# Fitting a minibinder to a PIN family toxin

This site poses a mixed chemical problem: aromatic and aliphatic side chains lie beside backbone groups available for hydrogen bonding, with acidic and basic residues close by. The target is a putative toxin-antitoxin system toxin component of the PIN family, from Candidatus Beckwithbacteria, and the binder is a helical minibinder of 82 residues.

Target sequence: MTKRLPRLVLDTNVYISAFLFGGNADKCLDLAREGEINLIISSEILLELAEKLSGKFFWTEKDIVKVIRRIGDLATMVQPKQKLECALAGKADYLVTGDKKHLLVLKSFQGIKIINPAELLAISS

Starting binder sequence: MSKEETIKATEEFLYYQGALARNVARGGEAAEFVDPDVKELAEFKELLKKVKAGEEDVSALLSFPAKSDNHKKFISELKAAQ

This is the structural model for those sequences.
Amino acid sequence: MTKRLPRLVLDTNVYISAFLFGGNADKCLDLAREGEINLIISSEILLELAEKLSGKFFWTEKDIVKVIRRIGDLATMVQPKQKLECALAGKADYLVTGDKKHLLVLKSFQGIKIINPAELLAISS
Amino acid sequence: MSKEETIKATEEFLYYQGALARNVARGGEAAEFVDPDVKELAEFKELLKKVKAGEEDVSALLSFPAKSDNHKKFISELKAAQ
Repeated sequence: MTKRLPRLVLDTNVYISAFLFGGNADKCLDLAREGEINLIISSEILLELAEKLSGKFFWTEKDIVKVIRRIGDLATMVQPKQKLECALAGKADYLVTGDKKHLLVLKSFQGIKIINPAELLAISS
Repeated sequence: MSKEETIKATEEFLYYQGALARNVARGGEAAEFVDPDVKELAEFKELLKKVKAGEEDVSALLSFPAKSDNHKKFISELKAAQ
């Protein structure tokens, strides 16, 4: 039996939450590190992440470069400009986000399931 | 930049750096990348309390002798916003 790994796009704020607070967001990254999921990312998500870590959270450029390199090694890169477009271009099974107002209320979009970190971990158990 | 805005920016800095420090202490993901100076953050937090109480001038936040690079970056950006 050959089963394709789930393909996930994590919203920028999921990365921020993982780094600042840990919790379920951090556990989502552990799944990628452990080979349980295939993480999809775009340069636009990486740039937004870098900008927030630098401007909002005052991380130094040295520390941000380490993060970008580690995520770049871990994830598959695609080119779209928005989270939903990134998930579509990466053929993602899930978009993982904390955005209750705009994204989570959709529940799904064009075959992509839109869930939060806790929901992802419940599926993976 | 007003006194109130400076205090608010400092509160936000301390809130997020405190969260980061607690996550690193638990061995969270960020521990591989950063090592927050918990003692320095605590000293800065105490200084902010004195500023809010009127016991220190707000300018004391700008002259805090920060050693860590992220803290220096924050103070530098506060100074630039004046």

Each effect described here is computed from a predicted structure, and neither structures nor effects are measured. Substitutions are always in the binder, and each variant is built on and compared with the best design so far.

## 1. K39→E

Q: What does reversing a charge in helix 3 with K39→E do?

A: The ranking stays about the same, and the starting design is kept. Neither lysine nor glutamate makes lasting contact with the target, which probably explains why the charge matters little here.

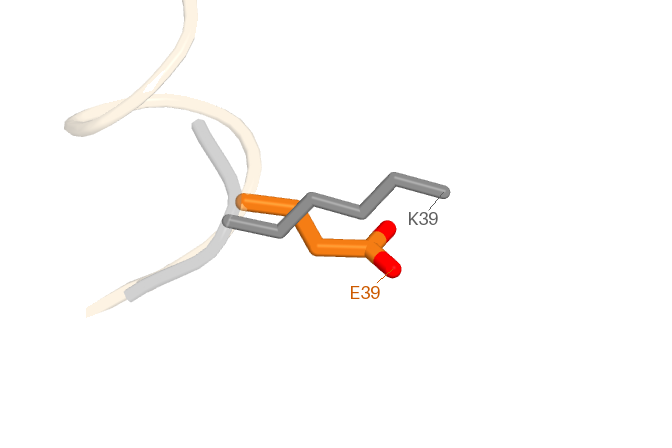
K39→E, with the old side chain gray and the new one orange; target residues, blue in other close-ups, are too distant to appear. In every panel, a dashed line is a polar contact in that particular model; a bond that most other predictions lack is treated as absent in the text.

## 2. L20→Y

Q: How does an aromatic ring in helix 1, L20→Y, fare?

A: Predicted affinity decreases sharply, so leucine stays. Binder L20 rests against target L20 and W59 and shares a backbone hydrogen bond with target L20. Tyrosine also reaches target F19, but that bond disappears, and binder N23 loses touch with target L20. The ring may be too bulky to let the helix sit closely.

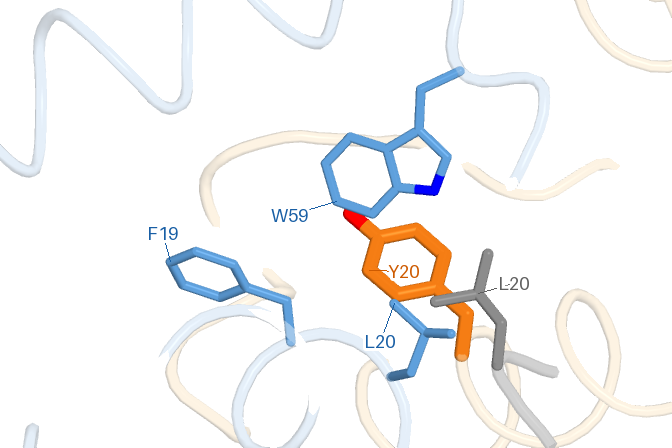
L20→Y beside target F19, L20 and W59.

## 3. A19→L

Q: What happens when A19→L enlarges the neighboring side chain?

A: The variant ranks about level and is not kept. Alanine touches target F21, while leucine touches both F21 and target L20. However, binder Y15 and Y16 lose their contact with F21, so the larger side chain appears to redistribute the packing without strengthening it.

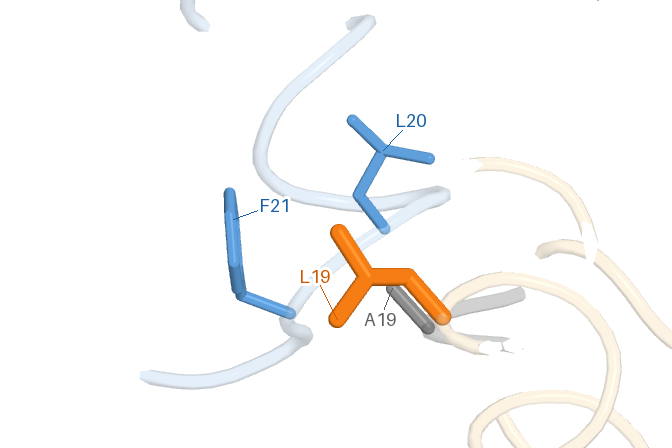
A19→L beside target L20 and F21.

## 4. Y15→L

Q: What comes of exchanging a helix 1 ring for an aliphatic group with Y15→L?

A: The modelled interface deteriorates, and tyrosine is retained. Y15 lies against target F21, whereas leucine finds no stable partner, and binder Y16 also parts from F21. Ring-to-ring packing may be useful here, although variant 3 loses the same contacts without penalty, so they cannot be the whole explanation.

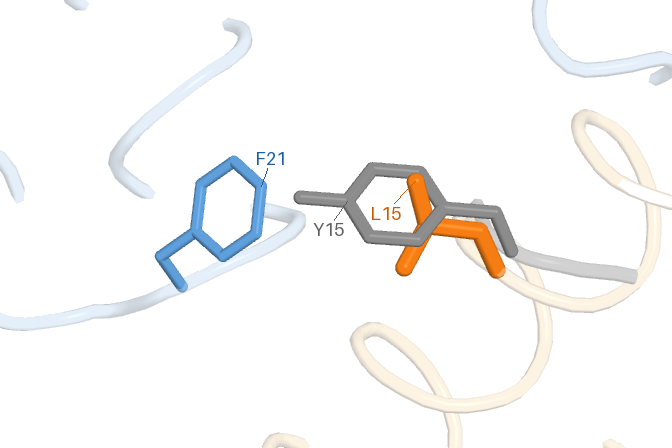
Y15→L beside target F21.

## 5. N23→V

Q: How does the design respond when N23→V makes a polar position in helix 1 hydrophobic?

A: The calculation strongly disfavors it, and it is dropped. Asparagine hydrogen-bonds to the backbone of target A18 and F19 while touching target L20 and F21. With valine, the binder cannot be placed reliably. A valine side chain cannot form those bonds, which suggests that the amide helps fix the binder's position.

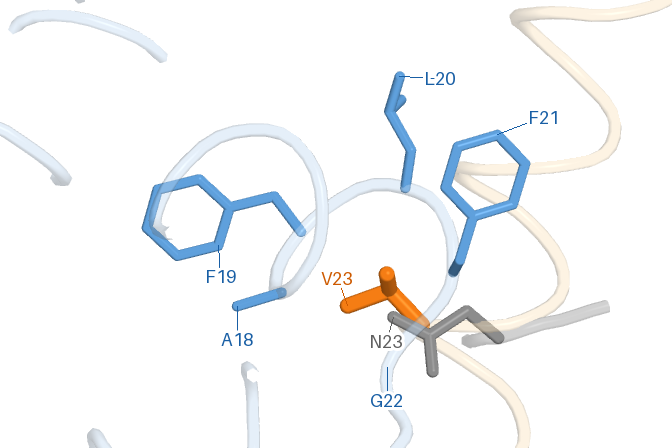
N23→V, overlaid on the earlier design's pose, with target A18 through G22.

## 6. L20→I and N23→G

Q: What is the effect of combining L20→I and N23→G in helix 1?

A: The pair ranks far lower and is discarded. The docking is again too uncertain to describe new contacts. Glycine removes the amide that bonds to the target backbone, and isoleucine reshapes the side chain facing target L20 and W59. Variant 5 suggests that losing N23 could be enough, but the two effects are not separated.

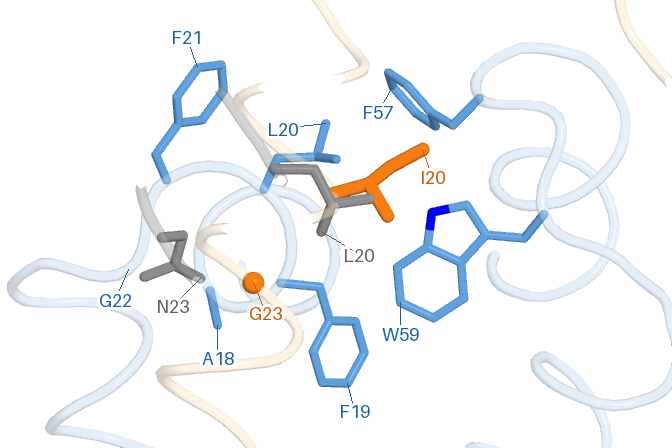
L20→I and N23→G, overlaid on the earlier design's pose, with target A18 through G22, F57 and W59.

## 7. T10→V and S68→A

Q: What follows from removing two hydroxyl groups, with T10→V in helix 1 and S68→A in a loop?

A: Predicted affinity increases greatly, and both substitutions enter the best design so far. Neither position has a persistent target contact before or after. Elsewhere, binder E32 gains packing against target R70, while binder Y16 and N23 lose it against target K56 and F21, respectively. These shifts do not explain the gain. The less polar residues might stabilize the binder's own fold, but neither can be credited alone.

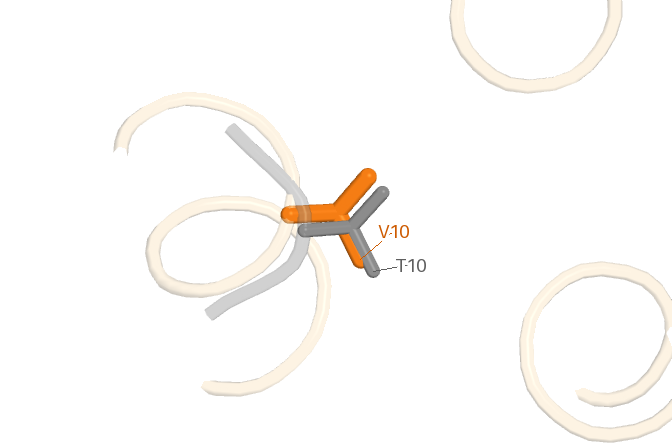
T10→V, with no target residue near enough to be drawn.

## 8. E29→F

Q: What happens when E29→F replaces an acid in helix 2 with a ring?

A: The modelled interface improves, and F29 is carried forward. Glutamate touches target F19 and forms a salt bridge with target R33, but sits near the like charges of target D26 and D30. Phenylalanine nestles among target F19, L29, R33 and R70, and its backbone hydrogen-bonds to D26. Binder E32 takes over the pairing with R33. Relief of repulsion and broader nonpolar packing probably both contribute.

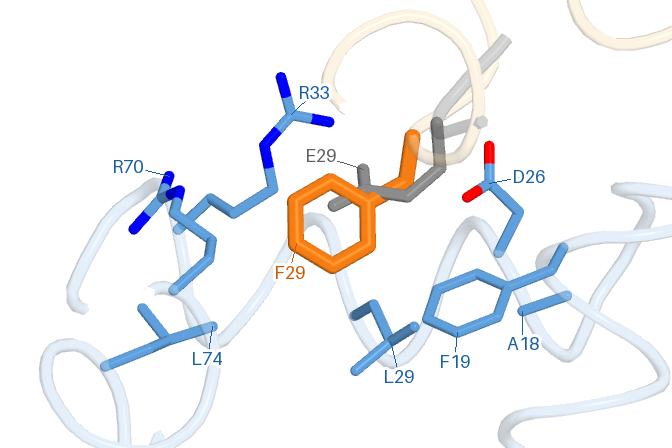
E29→F among target F19, D26, L29, R33 and R70.

## 9. N23→A and R26→M

Q: How do two nonpolar replacements in helix 1, N23→A and R26→M, compare?

A: They rank far worse, and neither is kept. Alanine only grazes target F19 and L20, without asparagine's bonds to the A18 and F19 backbone. Methionine gives up arginine's bond to the backbone of target F21, and the bond between binder L20 and target L20 also goes. Leaving this backbone stretch without partners is the likely cost, though the share of each substitution is unknown.

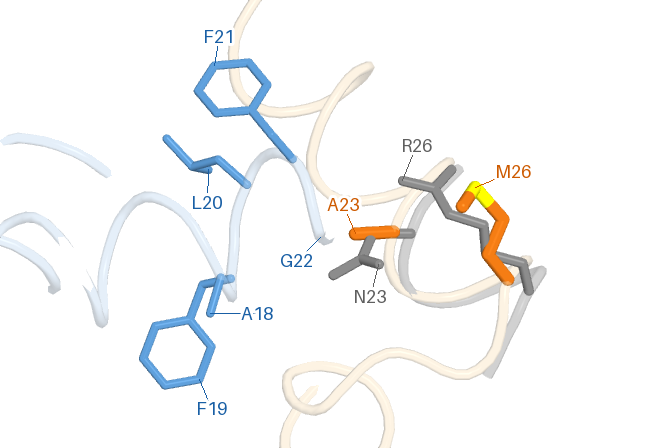
N23→A and R26→M beside target A18 through G22.

## 10. R22→K and A60→E

Q: What do R22→K in helix 1 and A60→E in helix 4 do together?

A: Predicted affinity is essentially unchanged, and the pair is not adopted. One substitution preserves a positive charge and the other adds a negative one, but neither position engages the target consistently in either form.

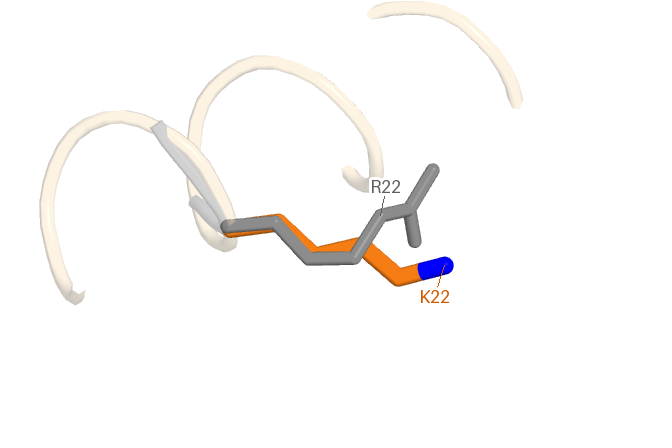
R22→K, with no target residue within drawing distance.

## 11. G28→H

Q: What results from giving a loop glycine a side chain with G28→H?

A: This variant ranks lower, so glycine remains. G28 only brushes target D26, and histidine makes fuller contact with it. Meanwhile, binder L20 and R26 lose their hydrogen bonds to the backbone of target L20 and F21, respectively. The added bulk, or the loss of glycine's flexibility, may displace the end of helix 1.

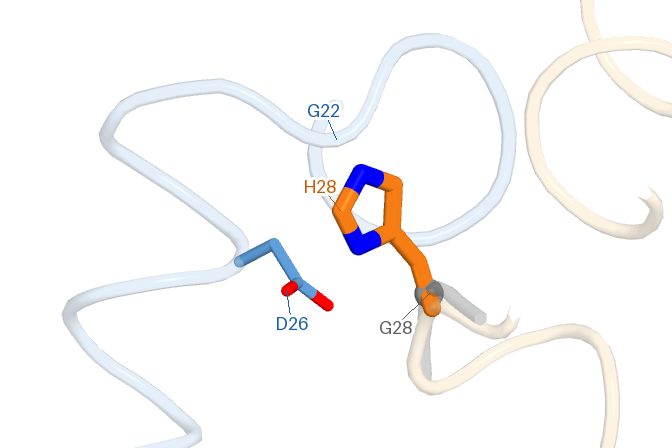
G28→H beside target G22 and D26.

## 12. F29→I

Q: How does a branched aliphatic side chain in helix 2, F29→I, compare with the ring?

A: The two rank about equally, and F29 stays. Isoleucine keeps contact with target F19, L29 and R33 and touches D26, though it lacks the R70 contact and the backbone bond. The position seems to call for an uncharged hydrophobic group, which need not be aromatic.

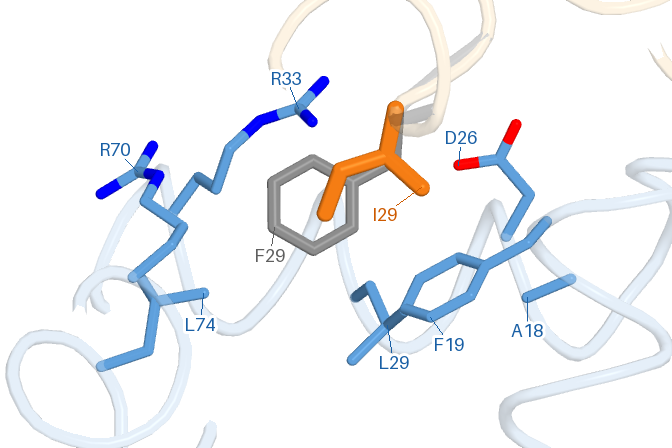
F29→I among target F19, D26, L29, R33 and R70.

## 13. F13→L

Q: What does the smaller hydrophobic side chain of F13→L do in helix 1?

A: The calculation shows no real preference, so phenylalanine is retained. Both residues lean on target F58, suggesting that nonpolar contact is sufficient here without a second ring.

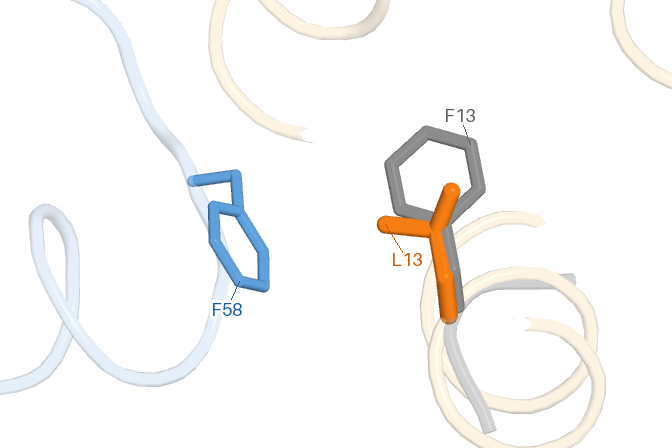
F13→L beside target F58.

## 14. F29→E and A68→S

Q: What happens when F29→E and A68→S restore two starting residues?

A: The modelled interface deteriorates markedly, so F29 and A68 stay. Glutamate regains its salt bridge with target R33, but again lies near target D26 and lacks the ring's packing against target L29 and R70. Binder E32 loses its own bridge to R33. Loop position 68 remains without a regular target contact. The drop exceeds the gain in variant 8, hinting that A68 also matters, though it is not tested alone.

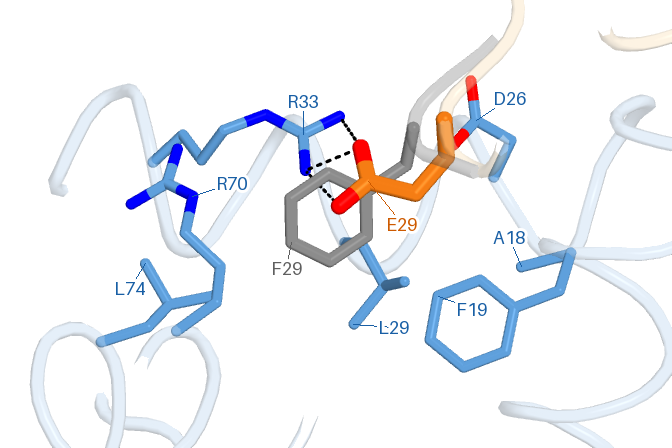
F29→E among target F19, D26, L29, R33 and R70.

## 15. F33→W and K73→Q

Q: How does the design fare with F33→W in helix 2 and K73→Q in helix 5?

A: Predicted affinity decreases steeply, and both are set aside. Tryptophan keeps phenylalanine's contacts with target K66, V67 and R70 but loses F19 and W59. Glutamine still touches target F58, yet lacks lysine's hydrogen bonds to target S54 and to the backbone of S54 and W59. A poorly fitting ring, the missing lysine amino group, or both could be responsible.

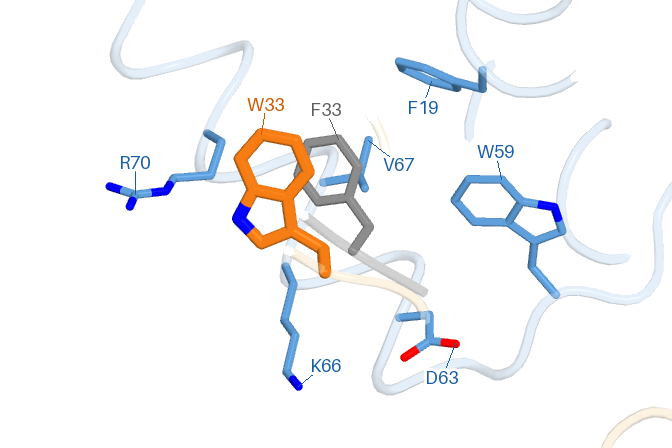
F33→W among target F19, W59, K66, V67 and R70.

## 16. S63→K

Q: What does adding a positive charge to helix 4 with S63→K do?

A: The ranking hardly moves, and serine is kept. Neither side chain holds a contact with the target. Binder F29 picks up a contact with target I71, with no evident benefit.

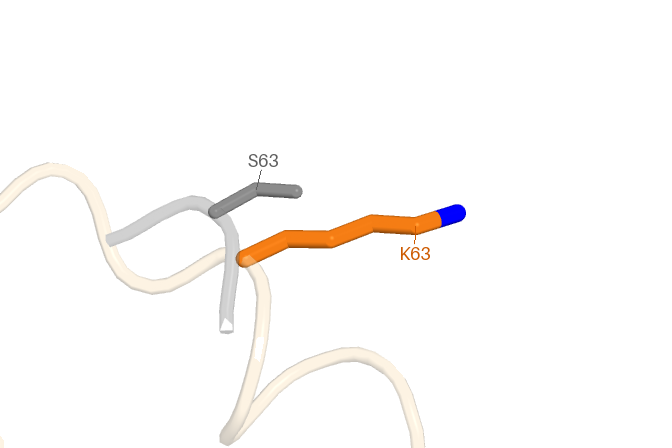
S63→K, with no target residue close enough to show.

## The final design and what the target wants

The best design overall is variant 8, which carries T10→V, S68→A and E29→F. It ranks far higher than the starting design, and its interface is predicted with confidence.

Final binder sequence: MSKEETIKAVEEFLYYQGALARNVARGGFAAEFVDPDVKELAEFKELLKKVKAGEEDVSALLSFPAKADNHKKFISELKAAQ

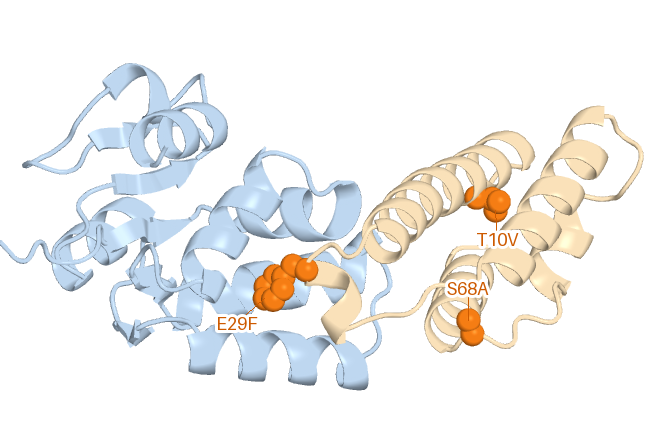
The whole final complex, with the target pale blue, the binder pale orange, and the side chains from T10→V, E29→F and S68→A as orange spheres.

The predictions favor a binder that hydrogen-bonds to the target backbone and surrounds those bonds with fitted hydrophobic side chains. Along target A18 to F21, this means asparagine at binder position 23, leucine at 20 and tyrosine at 15, with R26 supplying a further bond and Y16 further packing. Around target F58, position 13 accepts phenylalanine or leucine, while binder K73 bonds to target S54 and W59.

In helix 2, the predictions favor phenylalanine or isoleucine at 29, alongside E32 pairing with target R33 and R70, and F33 lying against target F19, W59 and V67. The evidence for binder R26, F33 and K73 comes from contacts and paired substitutions only. V10 and A68 are favored together despite lacking direct contacts.

The changes to avoid, by these calculations, are removing the amide at 23, putting tyrosine at 20, leucine at 15 or histidine at 28, combining tryptophan at 33 with glutamine at 73, and placing an acid at 29 beside target D26 and D30.